The target, the HTH-type transcriptional regulator ArcR from Staphylococcaceae: MNNKTIFYPETLISLIEQSGNSISFKKGEFIYHPGDPTAYIYTVQQGQVFISRMQEEGAELATNLLKEKGIFGAVTLFCGPKAHTASAKAKTDVTVCRLPQKEFEALVLDNETVKTEWMRWMEIDRQRAITKIRDNVMYGKLGALCSNLIRLSNSFGEEVPEGIRITTKITNQELGVICGTSREVVNRLLGDLKREGIISVEQKIITIHNMEKLRHLINCENCHIDVCQVF

The starting binder, a 121-residue nanobody: QVQLVESGGGVVQPGRSLRLSCAASGFISGIGPMGWYRQAPGKQRELVARITIRRGVTNYADSVKGRFTISRDNSKNTMYLQMNSLKPEDTAVYYCAALVQIDMYRLKKYWGQGTQVTVSS

Folding the sequences together gives this model.
């Protein structure tokens, strides 16, 4: 059914954790804002983090929802000082480990295993970004929702007798931010999927009952499990 | 098993210098970056300086830049911290640390027992 192991750059994560400092944020707090200097690389030790952009007119788009072992903030490695173009916000209470970018760059260059893991992670991250662009623009808002439900099931899903349960609570507002649409549009589209028996929702927990119908709605290309993630 | 032994601590007057040494012993194939940390009473342990093994790239806490110099003698597996223009605020226990790859996926930081540096008039 699903893939057993997702690639994580474990030595890279260990490097950040052993060399950096832990810091905690409460649900809803920002870790950084657009315009802030790209001073740190981060890994998630506990909890969940949204990476998002605010557009004019107040619209928000989340590009990533990260959990434990997620890496973020590393947008300008080896490119000199830059500013963040996105925000990082705690979806839950979080603990992150952060390491100054200049220190991280020096440590990466000093360890061949970490360099190889970094290159592999960057390629996976690039493919995630490309396929998210395709999914969010090719098949309308329903396609964006279906694609993100598949990605959420791969990132947070567990097998249950009735299908795949997405184990993180996610609101219609949060799905709207992930899909680049409104809470009201998400509510309507989720209603359509529920009526067709494709999903059910209980206390903000979504269970997917018919993955094949969901994939068919977007002509899913069955991308590798490392790529088809909400990370 | 890697062991780290610090030496060179002591009591000095403000404006004077000290040189700390950290001798690494044991089998240290695959040892990574080494560094100095310090912990003042009632405060958290903080990074003072770090040096990478292969490229020798150094990094310093802002509070010690221009006054402290980290270096390493690869032939002796010994790391040094030259501390010039010492201030009372530099008073702390100084710890040597090394980052070692212990298996395919994990790094572990090894610590020395610490050496006391006291800067007082």
């Amino acid at each position: 059914m699903n893939n057993k192991t997702i690639f994580y750059p474990e030595t890279l994560i260990s490097l950040i954790e052993q060399s950096g400092n832990s810091i905690s944020f409460k649900k809803g707090e920002f870790i950084y804002h657009p315009g802030d200097p790209t001073a740190y690389i981060y890994t998630v030790q506990q909890g969940q983090v949204f990476i998002s952009r605010m557009q004019e007119e107040g619209a928000e788009l989340a590009t990533n929802l990260l959990k434990e072992k997620g890496i973020f903030g590393a947008v300008t490695l080896f490119c000199g000082p830059k500013a963040h173009t996105a925000s990082a916000k705690a979806k839950t209470d979080v603990t992150v480990c952060r390491l100054p970018q200049k220190e991280f760059e020096a440590l990466v260059l000093d360890n061949e295993t970490v360099k190889t893991e970094w290159m592999r992670w960057m390629e996976i991250d690039r493919q995630r970004a490309i396929t998210k662009i395709r999914d969010n623009v090719m098949y309308g808002k329903l396609g964006a929702l279906c694609s993100n439900l598949i990605r959420l099931s791969n990132s947070f899903g567990e097998e249950v007798p009735e299908g795949i349960r997405i184990t993180t609570k996610i609101t219609n507002q949060e799905l709207g931010v992930i899909c680049g649409t409104s809470r009201e549009v998400v509510n309507r589209l989720l209603g359509d999927l529920k009526r067709e028996g494709i999903i059910s929702v209980e206390q903000k927990i979504i269970t997917i009952h018919n993955m094949e119908k969901l994939r068919h709605l977007i002509n899913c290309e069955n991308c590798h499990i490392d790529v088809c993630q909400v990370f | 098993q890697v062991q780290l032994v610090e030496s060179g601590g002591g009591v000095v007057q403000p404006g004077r210098s000290l040189r700390l040494s950290c001798a690494a012993s044991g089998f240290i194939s695959g040892i990574g970056p080494m560094g100095w940390y310090r912990q003042a009473p009632g405060k958290q342990r903080e990074l003072v300086a770090r040096i990478t093994i292969r490229r020798g790239v150094t990094n310093y806490a802002d509070s010690v830049k221009g006054r402290f110099t980290i270096s390493r003698d690869n032939s002796k597996n010994t790391m040094y911290l030259q501390m010039n223009s010492l201030k009372p605020e530099d008073t702390a226990v100084y710890y040597c640390a090394a980052l070692v790859q212990i298996d395919m996926y994990r790094l572990k930081k090894y610590w020395g027992q610490g050496t006391q540096v006291t800067v007082s008039s």

The site is mostly helical. One stretch of ArcR presents T11, S14, L15, Q18 and S19, while another sets the nonpolar A106, L107 and L109 between the acidic E103 and D110, with N111 and T113 just beyond. Numbering is sequential along each chain and follows no antibody scheme. All structures and binding effects described here come from computation rather than measurement. Each step makes one or two swaps in the template, the best design so far.

The first step pairs P33->V in CDR1 with R55->G in CDR2. The proline rests on target L107, while the arginine lies against target L109 and hydrogen-bonds to D110 through its backbone. The variant is predicted to bind ArcR far worse, and has no reliable bound pose. Lost packing or a looser backbone could be responsible, but the two swaps cannot be separated.

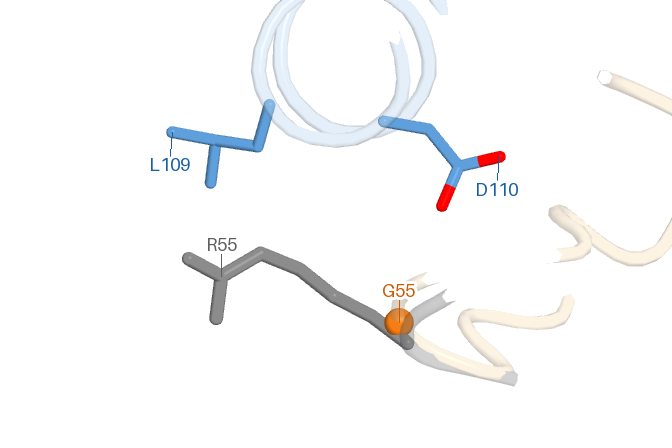
R55->G beside target L109 and D110, with the old side chain gray, the new one orange and target residues blue. Each close-up shows one of several predicted models, with close polar atoms joined by dashes; the text counts only contacts that most of the models share.

R50->T replaces a CDR2 arginine that forms a salt bridge with target E103, packs against S19 and hydrogen-bonds to the S19 backbone. Predicted binding deteriorates sharply. The nanobody cannot be placed with confidence, plausibly because a short, neutral threonine cannot link the two stretches of the site.

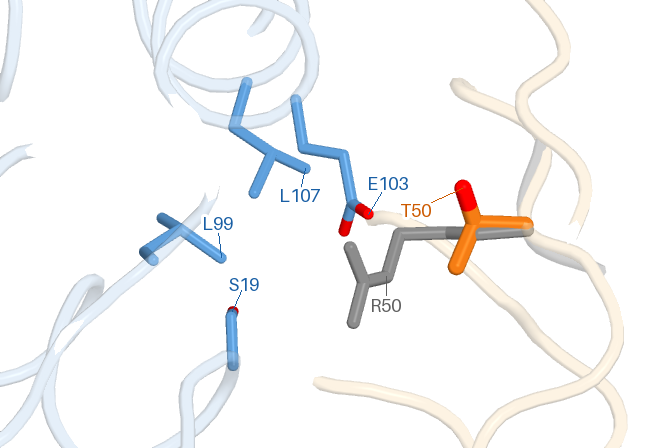
R50->T among target S19, L99, E103 and L107.

R55->H changes only the residue that meets target L109 and D110, where its positive charge also lies near target K115. In the model, this neither helps nor hurts binding appreciably, and the template keeps arginine. Histidine still leans on L109 and hydrogen-bonds to D110, which suggests that it can do much the same job.

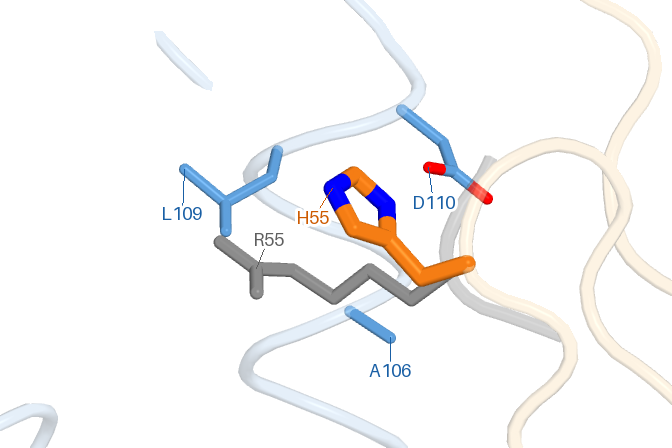
R55->H beside target A106, L109 and D110.

In CDR3, M104->K alters a residue whose backbone hydrogen-bonds to target T11. The variant is expected to bind far better and becomes the template. The backbone of K104 bonds to target T113 instead, and other contacts appear: binder Y105 packs against T113, R55 against target D110, and the backbone of binder L107 bonds to target Q18. The gain may come from a reseating of the loop. A positive charge could also suit this acidic region, although the lysine shows no salt bridge.

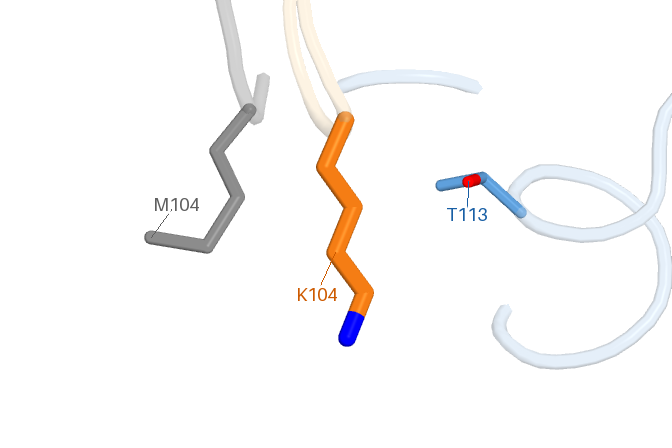
M104->K beside target T113.

L107->V shortens the binder's own L107, a CDR3 residue that nestles against target T11, S14 and L15 and bonds to Q18 through its backbone. Computed binding falls steeply, and no dependable pose emerges. Valine is also nonpolar, so the likely difficulty is shape: it branches closer to the backbone and has less reach.

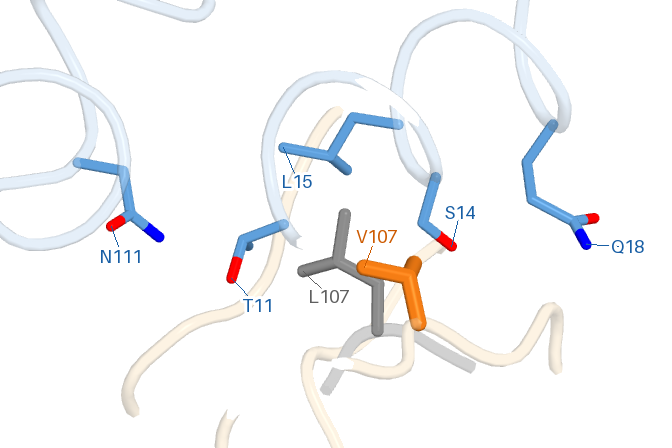
Binder L107->V among target T11, S14, L15, Q18 and N111.

The next step combines L107->Y, at the same contact with target T11, S14 and L15, and K108->L, at a neighbor that only grazes target Q18. The pair is predicted to hurt binding severely and leaves the bound arrangement uncertain. Tyrosine may be too bulky for the leucine's place, though the loss of lysine could contribute.

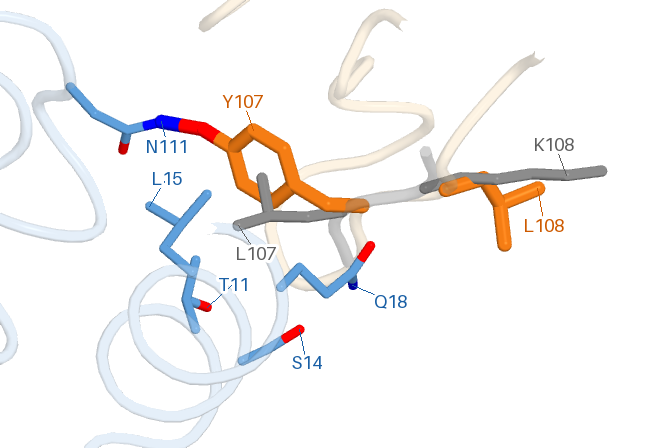
Binder L107->Y and K108->L with target T11, S14, L15, Q18 and N111.

T52->Y and V57->I enlarge two CDR2 side chains. In the template, T52 sits against target A106 and L107, and V57 against target E103 and A106. This variant binds far worse in the model, with no trustworthy pose to inspect. Crowding around target A106 is a reasonable inference, but cannot be assigned to either swap alone.

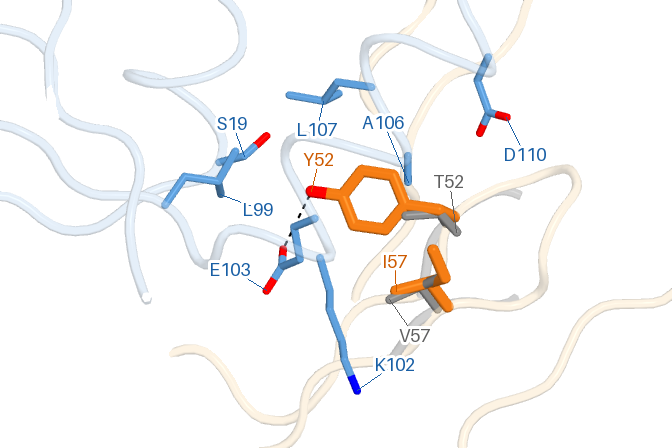
T52->Y and V57->I near target K102, E103, A106, L107 and D110.

R50->Q is tried together with L107->R, altering both the binder's bridge from target S19 to E103 and its contact with T11, S14 and L15. Predicted binding deteriorates greatly, and no convincing complex forms. Glutamine cannot keep the salt bridge, and arginine brings charge to a place held by a nonpolar side chain, so either or both may be at fault.

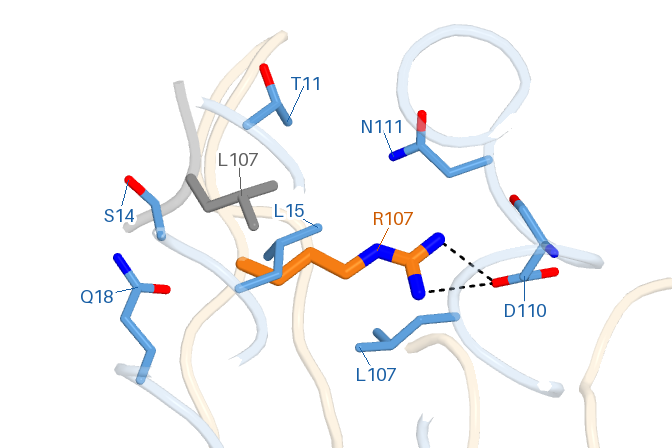
Binder L107->R near target T11, S14, L15, Q18, D110 and N111.

G32->D adds a side chain in CDR1 where glycine makes only glancing contact with target L107. The swap is computed to help binding and joins K104 in the template. The aspartate packs against that leucine, and binder N59 gains packing on target E103, while R55 loses its packing on target D110. The added contact seems to outweigh the cost of placing a negative charge near D110.

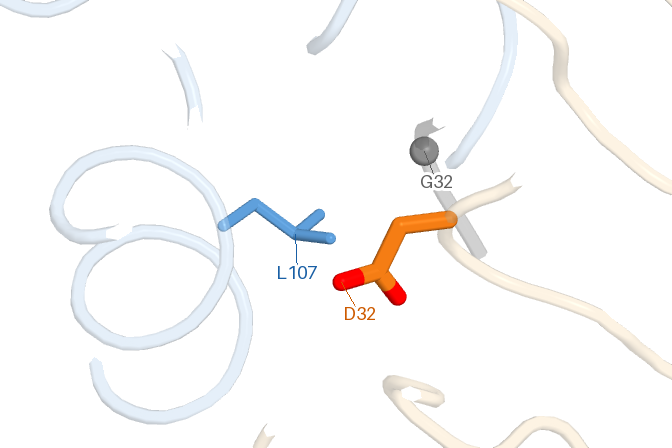
G32->D beside target L107.

R54->K exchanges one basic residue for another at a CDR2 position lying against target D110. The variant is expected to bind about equally well, and the template is unchanged. Lysine keeps the contact, and binder R55 regains its packing on D110. Apparently either long, positive side chain serves here.

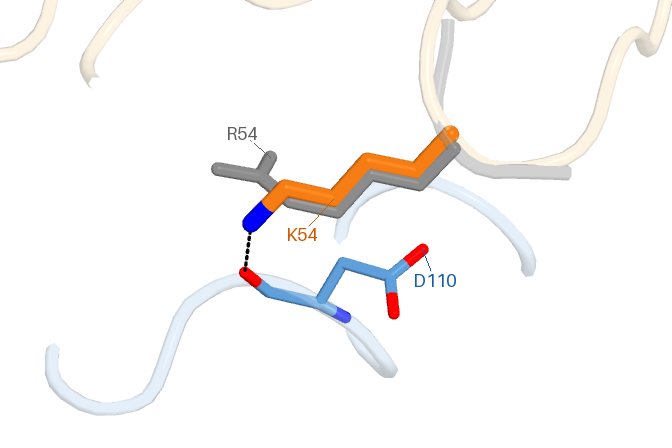
R54->K beside target D110.

R55->I and Y105->V arrive together. By now R55 packs against target A106 and L109 and forms a salt bridge with D110, while Y105 covers target T113 and bonds to T11 through its backbone. Modelled binding drops sharply, with no credible pose. Isoleucine cannot pair with D110 and valine offers less surface than tyrosine, but how much each matters is unresolved.

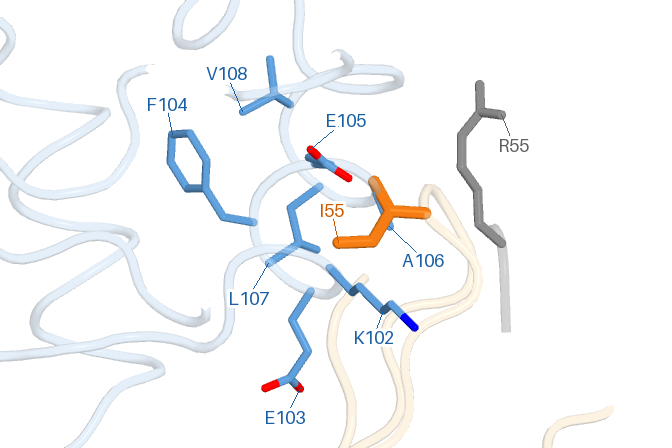
R55->I beside the target stretch from K102 to V108.

L99->S puts a small polar group where the binder's CDR3 leucine presses against target Q18. The swap is predicted to hurt binding badly. Serine does hydrogen-bond to Q18, and binder R50 gains packing on target S19. The new bond probably cannot repay the loss of the leucine's broad contact, since both partners must give up bonds to water to form it.

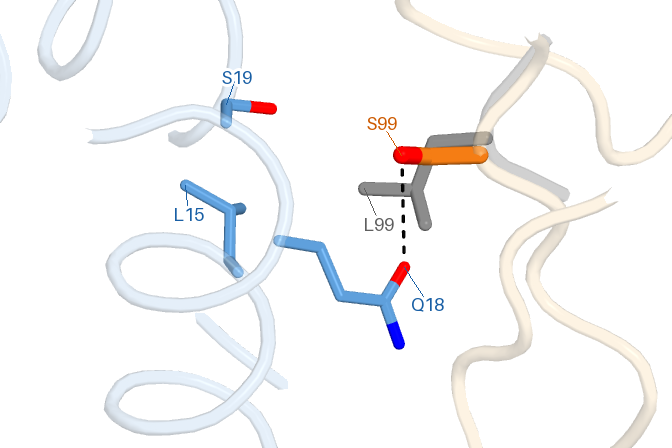
Binder L99->S with target L15, Q18 and S19.

R55->S trims the side chain that spans target A106 and L109 and pairs with D110. The variant is computed to bind worse and is set aside. Serine only brushes A106 and D110. Given that histidine is tolerated in the starting design, the position appears to need enough size to reach L109 along with a polar group for D110.

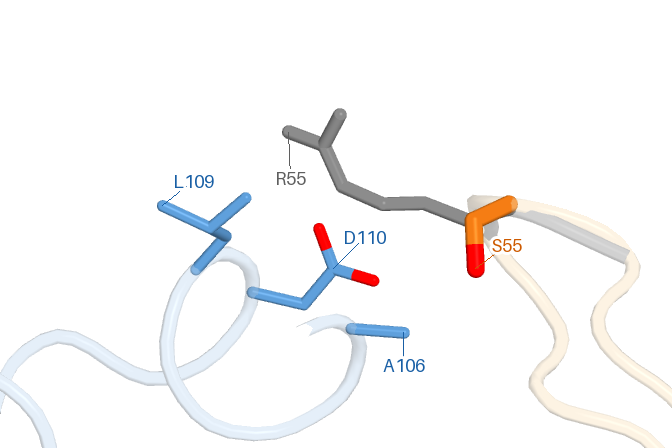
R55->S beside target A106, L109 and D110.

D32->L and P33->W change adjacent CDR1 residues that both rest on target L107, the aspartate also lying near the like charge of target D110. Predicted binding improves, and both swaps enter the template. W33 packs against target S19 and L107 and hydrogen-bonds to S19, whereas L32 only skims target L15, L107 and N111. Binder R50 and R55 gain packing on target S19 and D110 respectively, and T52 loses its contact with target A106. The broad indole ring and relief of charge repulsion may both contribute.

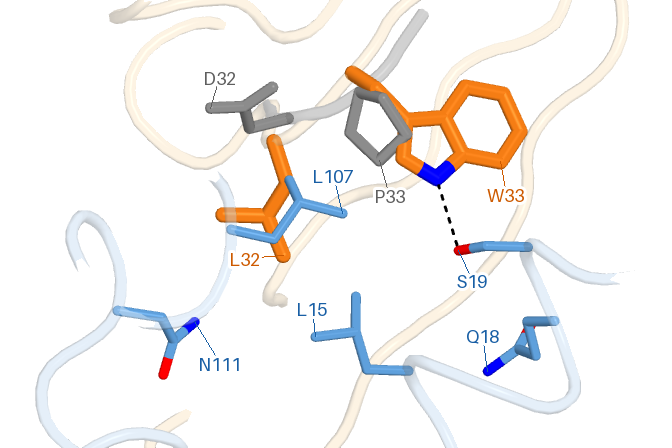
D32->L and P33->W among target L15, Q18, S19, L107 and N111.

W33->L replaces the ring that spans target S19 and L107, leaving binder L32 in place. In the model this hurts binding, so tryptophan stays. Leucine makes only faint contact with target S19 and E103, and the hydrogen bond is gone. This suggests that the size and polar NH of the indole matter, though it leaves the separate worth of L32 unknown.

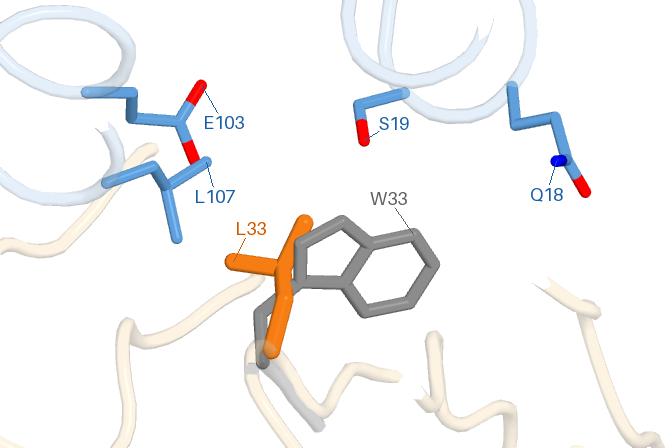
W33->L with target Q18, S19, E103 and L107.

The best design overall carries G32->L, P33->W and M104->K relative to the start. It has a confidently modelled interface and is predicted to bind far better than the starting nanobody.

Its sequence: QVQLVESGGGVVQPGRSLRLSCAASGFISGILWMGWYRQAPGKQRELVARITIRRGVTNYADSVKGRFTISRDNSKNTMYLQMNSLKPEDTAVYYCAALVQIDKYRLKKYWGQGTQVTVSS

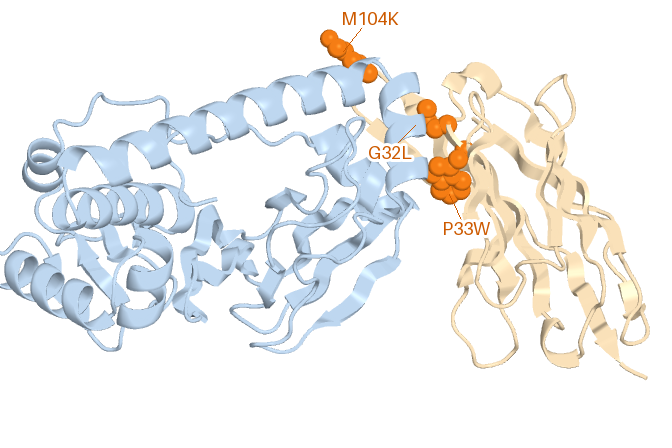
The whole final complex, with ArcR pale blue, the nanobody pale orange and the side chains that differ from the start as orange spheres.

The predictions favor a binder that holds both stretches of the ArcR site at once. Tryptophan at binder position 33 links target S19 to L107, and arginine at 50 links S19 to E103. In CDR3 they favor leucine at 99 against target Q18, leucine at 107 against target T11, S14 and L15, and lysine at 104, whose backbone meets target T113. Near target D110 there is some latitude: binder position 54 accepts arginine or lysine, and 55 suits a sizable polar residue, arginine or, at least in the starting design, histidine.

They disfavor shortening the side chains at binder positions 33, 50, 55, 99 and 107, even when a new hydrogen bond results. On the weaker evidence of paired swaps, they also argue against added bulk at 52 and 57, tyrosine or arginine at 107, and giving up the tyrosine at 105.